# Editing a nanobody against a DUF3862 domain-containing protein

The target is a DUF3862 domain-containing protein from Eubacteriaceae, possibly a single domain of it.

Target sequence: MTKAQYDKITNGMTYDQVKQIIGSDGSKLSESTYKDAQGNTVNVQIFYWQGNGSSDSNANITFQGNTVASKSSYGLK

Starting nanobody: EVQLQASGGGFVQPGGSLRLSCAASGASLDNGLIGWFRQAPGKEREFVSAIEWDDGGIHYYADSVKGRFTISRDNSKNTVYLQMNSLRAEDTATYYCAWSRISPNFFAFRYWGQGTQVTVSS

Structure prediction before any mutation:
């Protein structure tokens, strides 16, 4: 994943939209559920992508309700 | 700064077992996540397993290793272990351990150990 690709990813995107931007699947780190304030079950998934910087560069994207909720990165170029 | 040393790789036949160790030093591991990643030649590095360092912490497994690999920790030795059972040729890779602080501004694996080679020969 490049910094330009990372910067295009915004809250509300689906996994498939994110995959289309990056051009590859992420590596799933976590899948869990929680109850929201209305009692609905919300799926939470966290995915890892290797970055294009050093071999240690990477990004993590969190999906809630099958859409992007947050993102973080290290060393992207 | 966290320093990590991965060890325990080797040659094994399919169906065999290996135990990897990730020894950590240099700073407190509190509020941290230690993960195992692997990279085969020509492939991107992928997630294998992780453990939250704090008591009651969650264990994480990639779908491809669930039921075969077990992650654990020994806080007295600042060490995380990956027990790999029922090894397959597809598990052949260089294995890396990494650490991330679990916080809004540090949720990315910033500290990495040297790799240890696991080879599952057919």

The site consists mostly of target strands. From the nanobody's CDR3 loop, F107 rests against target I46 and N60, F109 against L29, and R110 against Y74, while the backbone hydrogen-bonds to target N58 and S72. In the framework, F37, F47, Y60 and W112 meet target Y48, L29, S30 and D56, respectively. Framework R45 and D63 form salt bridges with target D56 and K28.

All structures and outcomes here come from prediction, not measurement. Numbering is sequential along each chain, rather than by an antibody scheme. Each candidate is built from the running best and compared with it.

## Candidate 1: I to M at position 34

Changing I to M at position 34, in CDR1, decreases predicted affinity. The isoleucine has no lasting contact with the target, and the methionine variant cannot be placed reliably. Contacts do not explain the loss, and the starting design remains the running best.

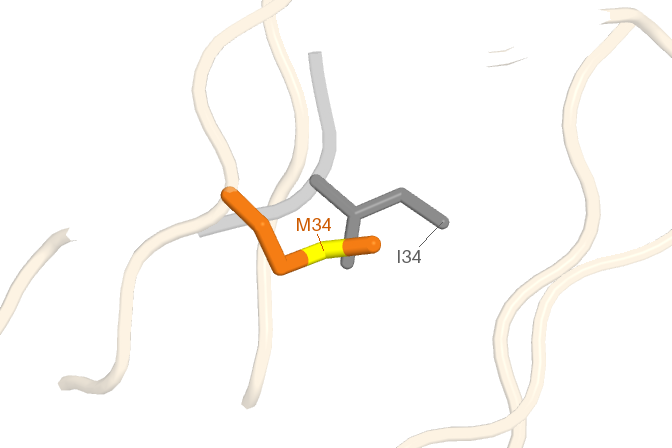
I to M at position 34, with no target residue near enough to draw; close-ups show old side chains in gray, new ones in orange and target residues in blue. Here and below, any dashes link polar atoms that lie close in one sampled model; only those that persist from model to model count as bonds in the text.

## Candidate 2: F to L at position 109, R to I at position 110

With F to L at position 109 and R to I at position 110, the nanobody is predicted to bind worse. The edits remove the ring beside target L29 and the long side chain along Y74, and the binding arrangement becomes uncertain. Either could be responsible, and neither is kept.

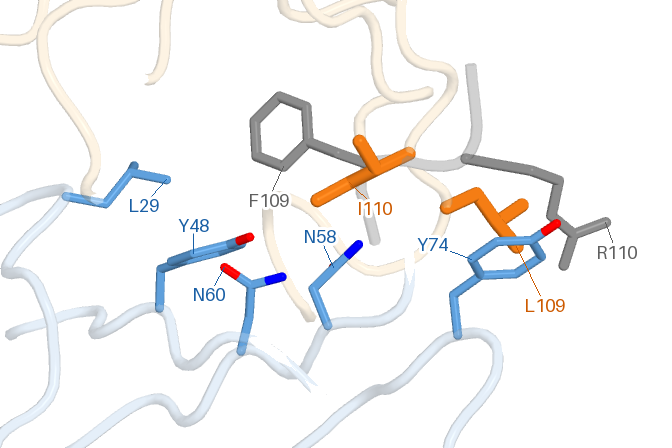
The edits at 109 and 110, overlaid on the earlier pose near target L29, Y48 and Y74.

## Candidate 3: D to S at position 30, A to T at position 108

Predicted affinity increases with D to S at position 30 and A to T at position 108. Position 30, in CDR1, makes no persistent contact either way. A108 only grazes target N60 and S72, whereas threonine, which carries a hydroxyl, hydrogen-bonds to S72. Binder W112 also gains contact with target Y48. The new bond is a plausible cause, though not isolated. Both edits enter the running best.

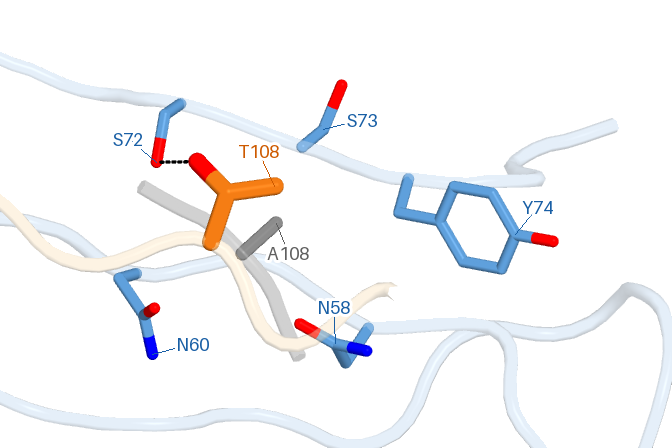
A to T at position 108, among target N58, N60, S72, S73 and Y74.

## Candidate 4: F to L at position 106, F to W at position 109

Combining F to L at position 106 with F to W at position 109 increases predicted affinity. Where F106 touches only target S72, leucine also reaches N60, S70 and K71. W109 leans on target Y48 instead of L29, retains the backbone bond to N58 and adds a hydrogen bond to N60. Either edit may help, and both are carried forward.

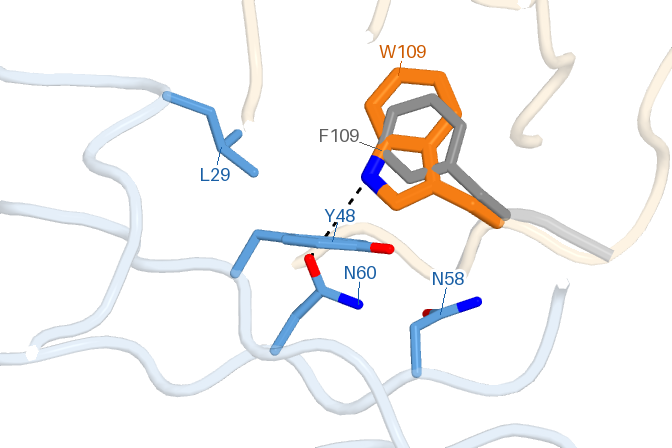
F to W at position 109, beside target L29, Y48, N58 and N60.

## Candidate 5: I to M at position 34

On this background, I to M at position 34 is predicted to bind far worse, again without a dependable placement, and is dropped. This position usually faces a nanobody's core, so methionine may disturb the support for the binding loops.

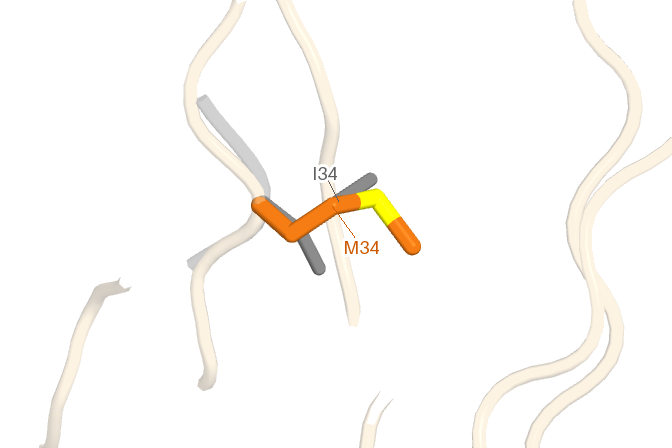
I to M at position 34, overlaid on the earlier pose, with no target residue in range.

## Candidate 6: L to H at position 106, W to L at position 109

Predicted affinity decreases sharply with L to H at position 106 and W to L at position 109. A polar ring replaces the leucine lying across target N60 and S70 to S72, and the large ring against Y48 disappears. No convincing complex emerges, so the edits cannot be judged separately. Both are discarded.

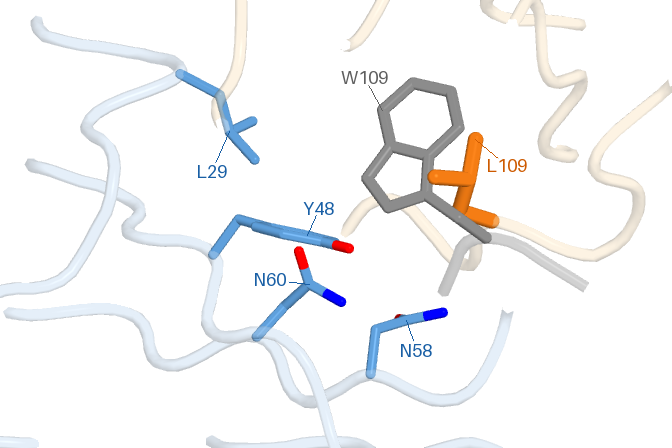
W to L at position 109, overlaid on the earlier pose near target L29, Y48, N58 and N60.

## Candidate 7: F to I at position 107, W to F at position 109

The candidate with F to I at position 107 and W to F at position 109 is predicted to bind much worse. I107 preserves the contact with target I46 and the backbone bonds to N60 and S72. F109 returns to target L29, giving up Y48 and the bond to N60, and binder W112 loses Y48 too. This suggests, without proving, that tryptophan matters. The running best stands.

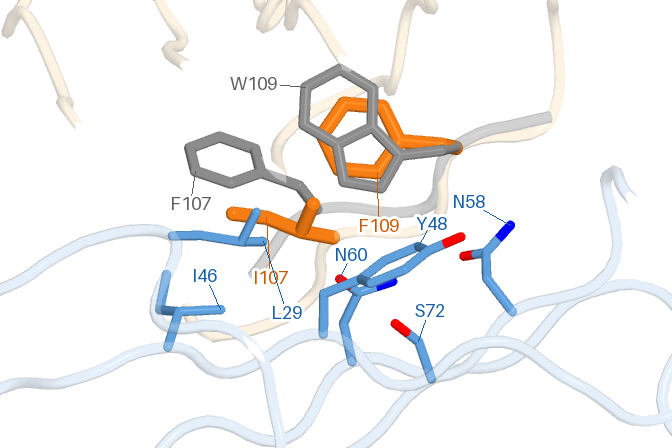
The edits at 107 and 109, with target L29, I46, Y48 and N60.

## Candidate 8: F to W at position 107, T to V at position 108

Pairing F to W at position 107 with T to V at position 108 decreases predicted affinity. W107 adds target L29 to its contacts. Valine, shaped like threonine but lacking the hydroxyl, trades the bond to target S72 for contact with S73 and Y74. The lost bond may outweigh the added packing, or tryptophan may fit poorly. Neither edit is kept.

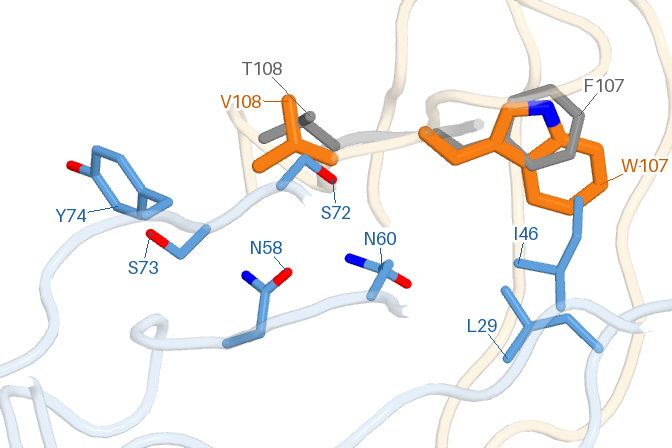
The edits at 107 and 108, near target L29, I46, S72, S73 and Y74.

## Candidate 9: P to G at position 104

With P to G at position 104, the nanobody is predicted to bind better. Neither residue holds a contact with the target, but neighboring binder N105 now reaches target V44. Replacing rigid proline with flexible glycine probably lets CDR3 settle closer. The edit joins the running best.

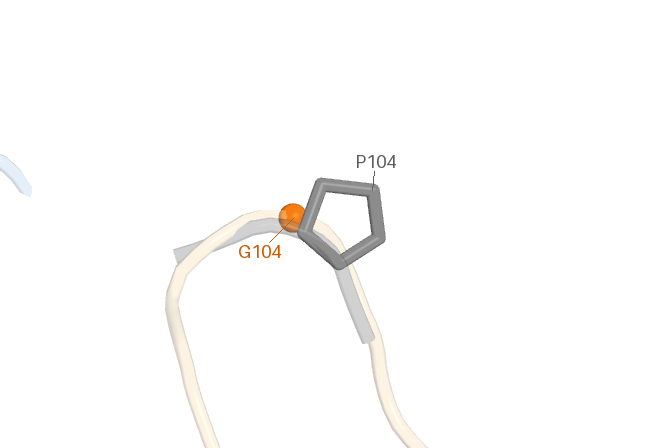
P to G at position 104, with no target residue close enough to show.

## Candidate 10: L to W at position 106

Changing L to W at position 106 greatly decreases predicted affinity. Tryptophan still covers target S70, K71 and S72 but misses N60, and binder N105 loses target V44. The bulky ring seems to displace the neighboring loop, so leucine stays.

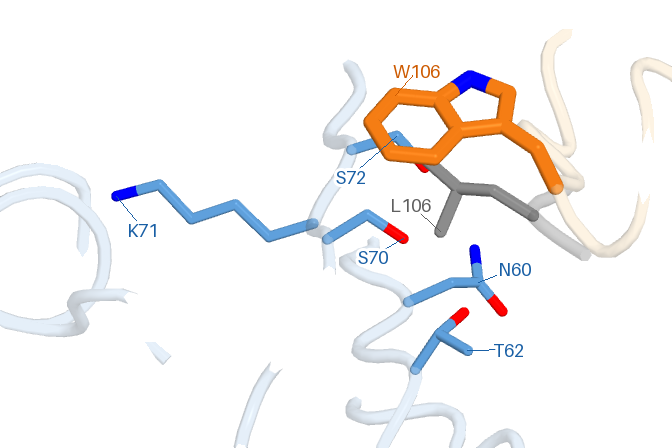
L to W at position 106, beside target N60, T62, S70, K71 and S72.

## Candidate 11: R to F at position 110

The edit R to F at position 110 is predicted to bind far worse and is set aside. Arginine lies against target Y74, whereas the phenylalanine variant finds no well-defined placement. Arginine's reach and positive charge, which can favor a tyrosine ring, may offer something a neutral aromatic cannot.

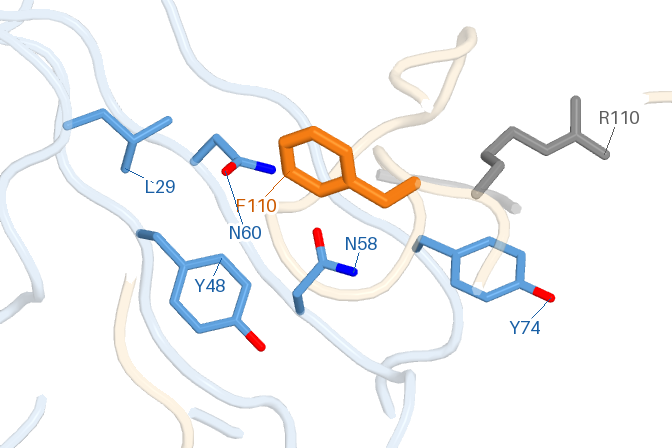
R to F at position 110, overlaid on the earlier pose near target N58 and Y74.

## Candidate 12: F to Y at position 107

Predicted affinity is essentially unchanged by F to Y at position 107. Both rings touch target L29 and I46 on this background, and the backbone bonds to N60 and S72 persist. Binder D63 loses its salt bridge to target K28. The added hydroxyl appears tolerated but finds no partner, and the running best retains phenylalanine.

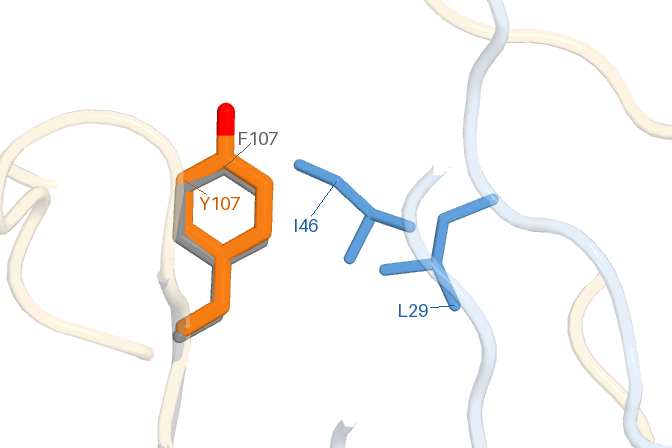
F to Y at position 107, against target L29 and I46.

## Candidate 13: T to I at position 108, W to Y at position 109

Together, T to I at position 108 and W to Y at position 109 decrease predicted affinity steeply. I108 touches target N58 and S72 to Y74 but loses the hydrogen bond to S72. Y109 keeps target L29 while losing Y48 and the bond to N60. The binder's contacts with target K28 and V44 also lapse. Broader packing at 108 apparently cannot compensate, and both edits are dropped.

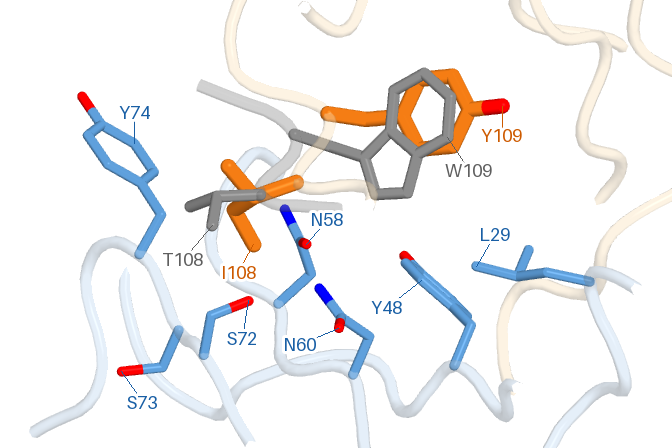
The edits at 108 and 109, among target L29, Y48, N60, S72 and Y74.

## Candidate 14: W to R at position 109, R to L at position 110

With W to R at position 109 and R to L at position 110, the candidate is predicted to bind much worse. The positions roughly exchange partners: R109 meets target Y74 and forms a salt bridge with D56, while L110 takes Y48 and N58. Binder R45 loses its links to target S55 and D56, and binder D63 approaches the like-charged target E31. New bonds from binder N105 to target N60 and T62 seem insufficient to offset this. Neither edit is retained.

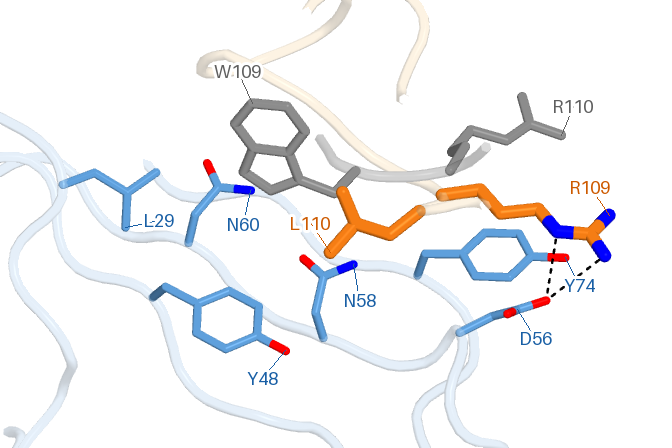
The edits at 109 and 110, with target Y48, D56, N58 and Y74.

## Candidate 15: T to N at position 108, R to S at position 110

Predicted affinity decreases markedly with T to N at position 108 and R to S at position 110. The edits replace the partners of target S72 and Y74, and the model cannot settle on a complex. Serine may be too short to stand in for arginine, but asparagine's share is unknown. The running best is unchanged.

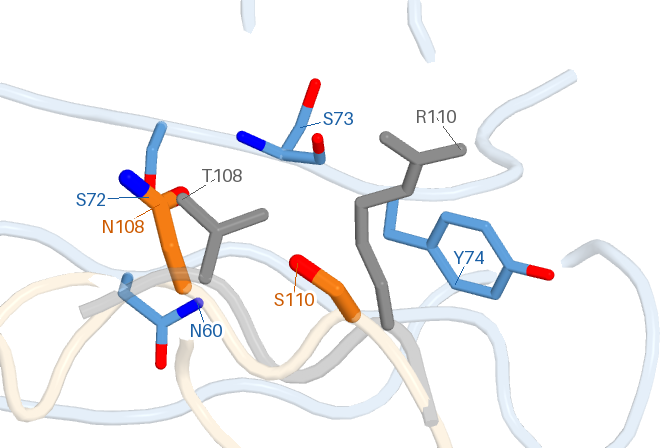
The edits at 108 and 110, overlaid on the earlier pose near target N60, S72, S73 and Y74.

## Candidate 16: N to Y at position 105

Changing N to Y at position 105 increases predicted affinity. Tyrosine keeps the contact with target V44 and the backbone bond to T62, and extends to Y34. This aromatic packing probably explains the gain, which comes even though binder W109 loses its bond to target N60. The edit is carried forward.

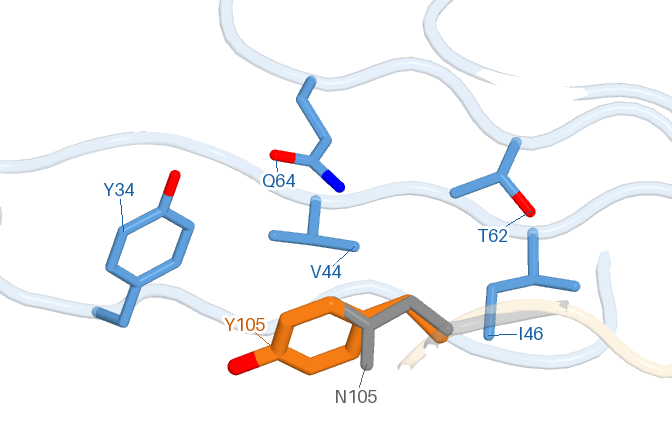
N to Y at position 105, beside target Y34, V44, I46, T62 and Q64.

## Candidate 17: Y to W at position 105, F to V at position 107

The pairing of Y to W at position 105 and F to V at position 107 is predicted to bind far worse. W105 keeps tyrosine's contacts and adds target S32. V107 holds its backbone bonds and touches target N60, but falls short of L29 and I46. Binder L106 loses target N60 and D63 loses K28, although W109 regains its bond to N60. The uncovered hydrophobic patch is a likely, unproven cause. Both edits are discarded.

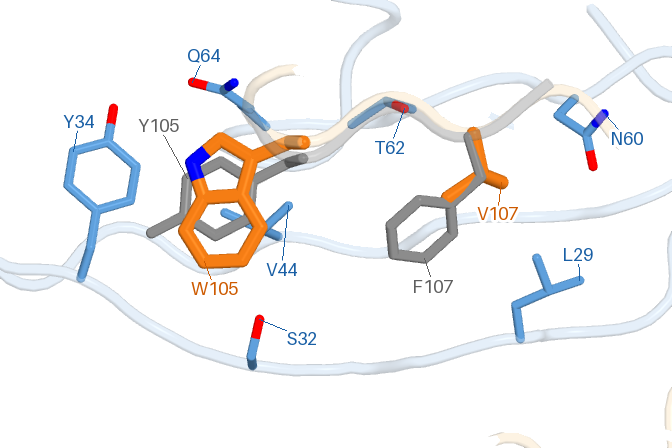
The edits at 105 and 107, near target L29, S32, Y34, V44 and N60.

## Candidate 18: L to F at position 106

Restoring the original residue, L to F at position 106, greatly decreases predicted affinity. Phenylalanine touches only target S72, giving up N60, S70 and K71, and binder F107 loses its backbone bond to target N60. As with tryptophan, a rigid ring seems to fit less well than a branched aliphatic chain. Leucine stays.

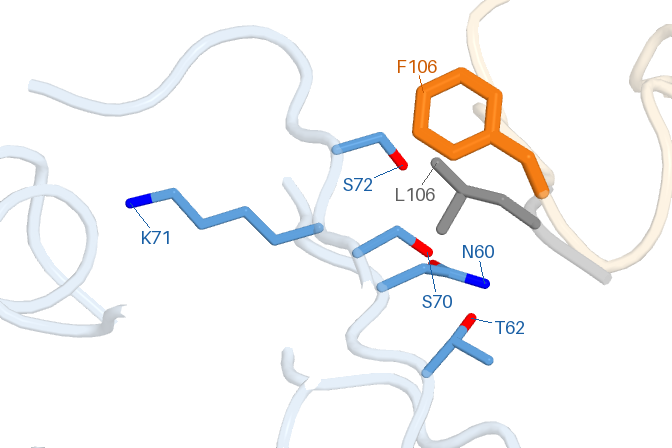
L to F at position 106, with target N60, T62, S70, K71 and S72.

## The resulting design

Candidate 16 is the best overall. It is predicted to bind far better than the start, with a confidently modelled interface, and carries the new residues S30, G104, Y105, L106, T108 and W109.

Final sequence: EVQLQASGGGFVQPGGSLRLSCAASGASLSNGLIGWFRQAPGKEREFVSAIEWDDGGIHYYADSVKGRFTISRDNSKNTVYLQMNSLRAEDTATYYCAWSRISGYLFTWRYWGQGTQVTVSS

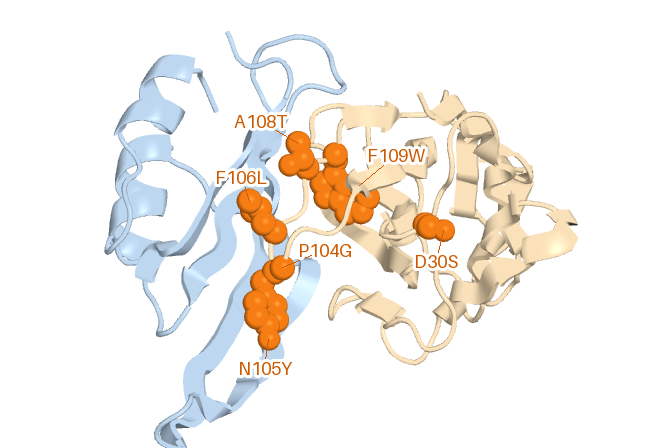
The final complex, with the target in pale blue, the binder in pale orange and side chains that differ from the start as orange spheres.

## What this target wants from a binder

The predictions favor a CDR3 whose backbone hydrogen-bonds to target N58, N60, T62 and S72, with flexible glycine at binder position 104. They favor tyrosine at 105 against target Y34 and V44, leucine at 106 across N60 and S70 to S72, phenylalanine or tyrosine at 107 over L29 and I46, and arginine at 110 along Y74. Threonine at 108, bonding to target S72, and tryptophan at 109, against L29 and Y48, are also favored, though both are tested only in paired edits.

The framework completes the modelled interface, with F37, F47 and W112 covering target Y48 and L29, and R45 and D63 pairing with target D56 and K28.

Single edits argue against methionine at binder position 34, phenylalanine or tryptophan at 106, and phenylalanine at 110. Paired edits caution against small aliphatic residues at 107, losing the hydroxyl at 108, and replacing W109. Throughout, predicted affinity appears to depend more on how side chains fit together than on the bulk they add.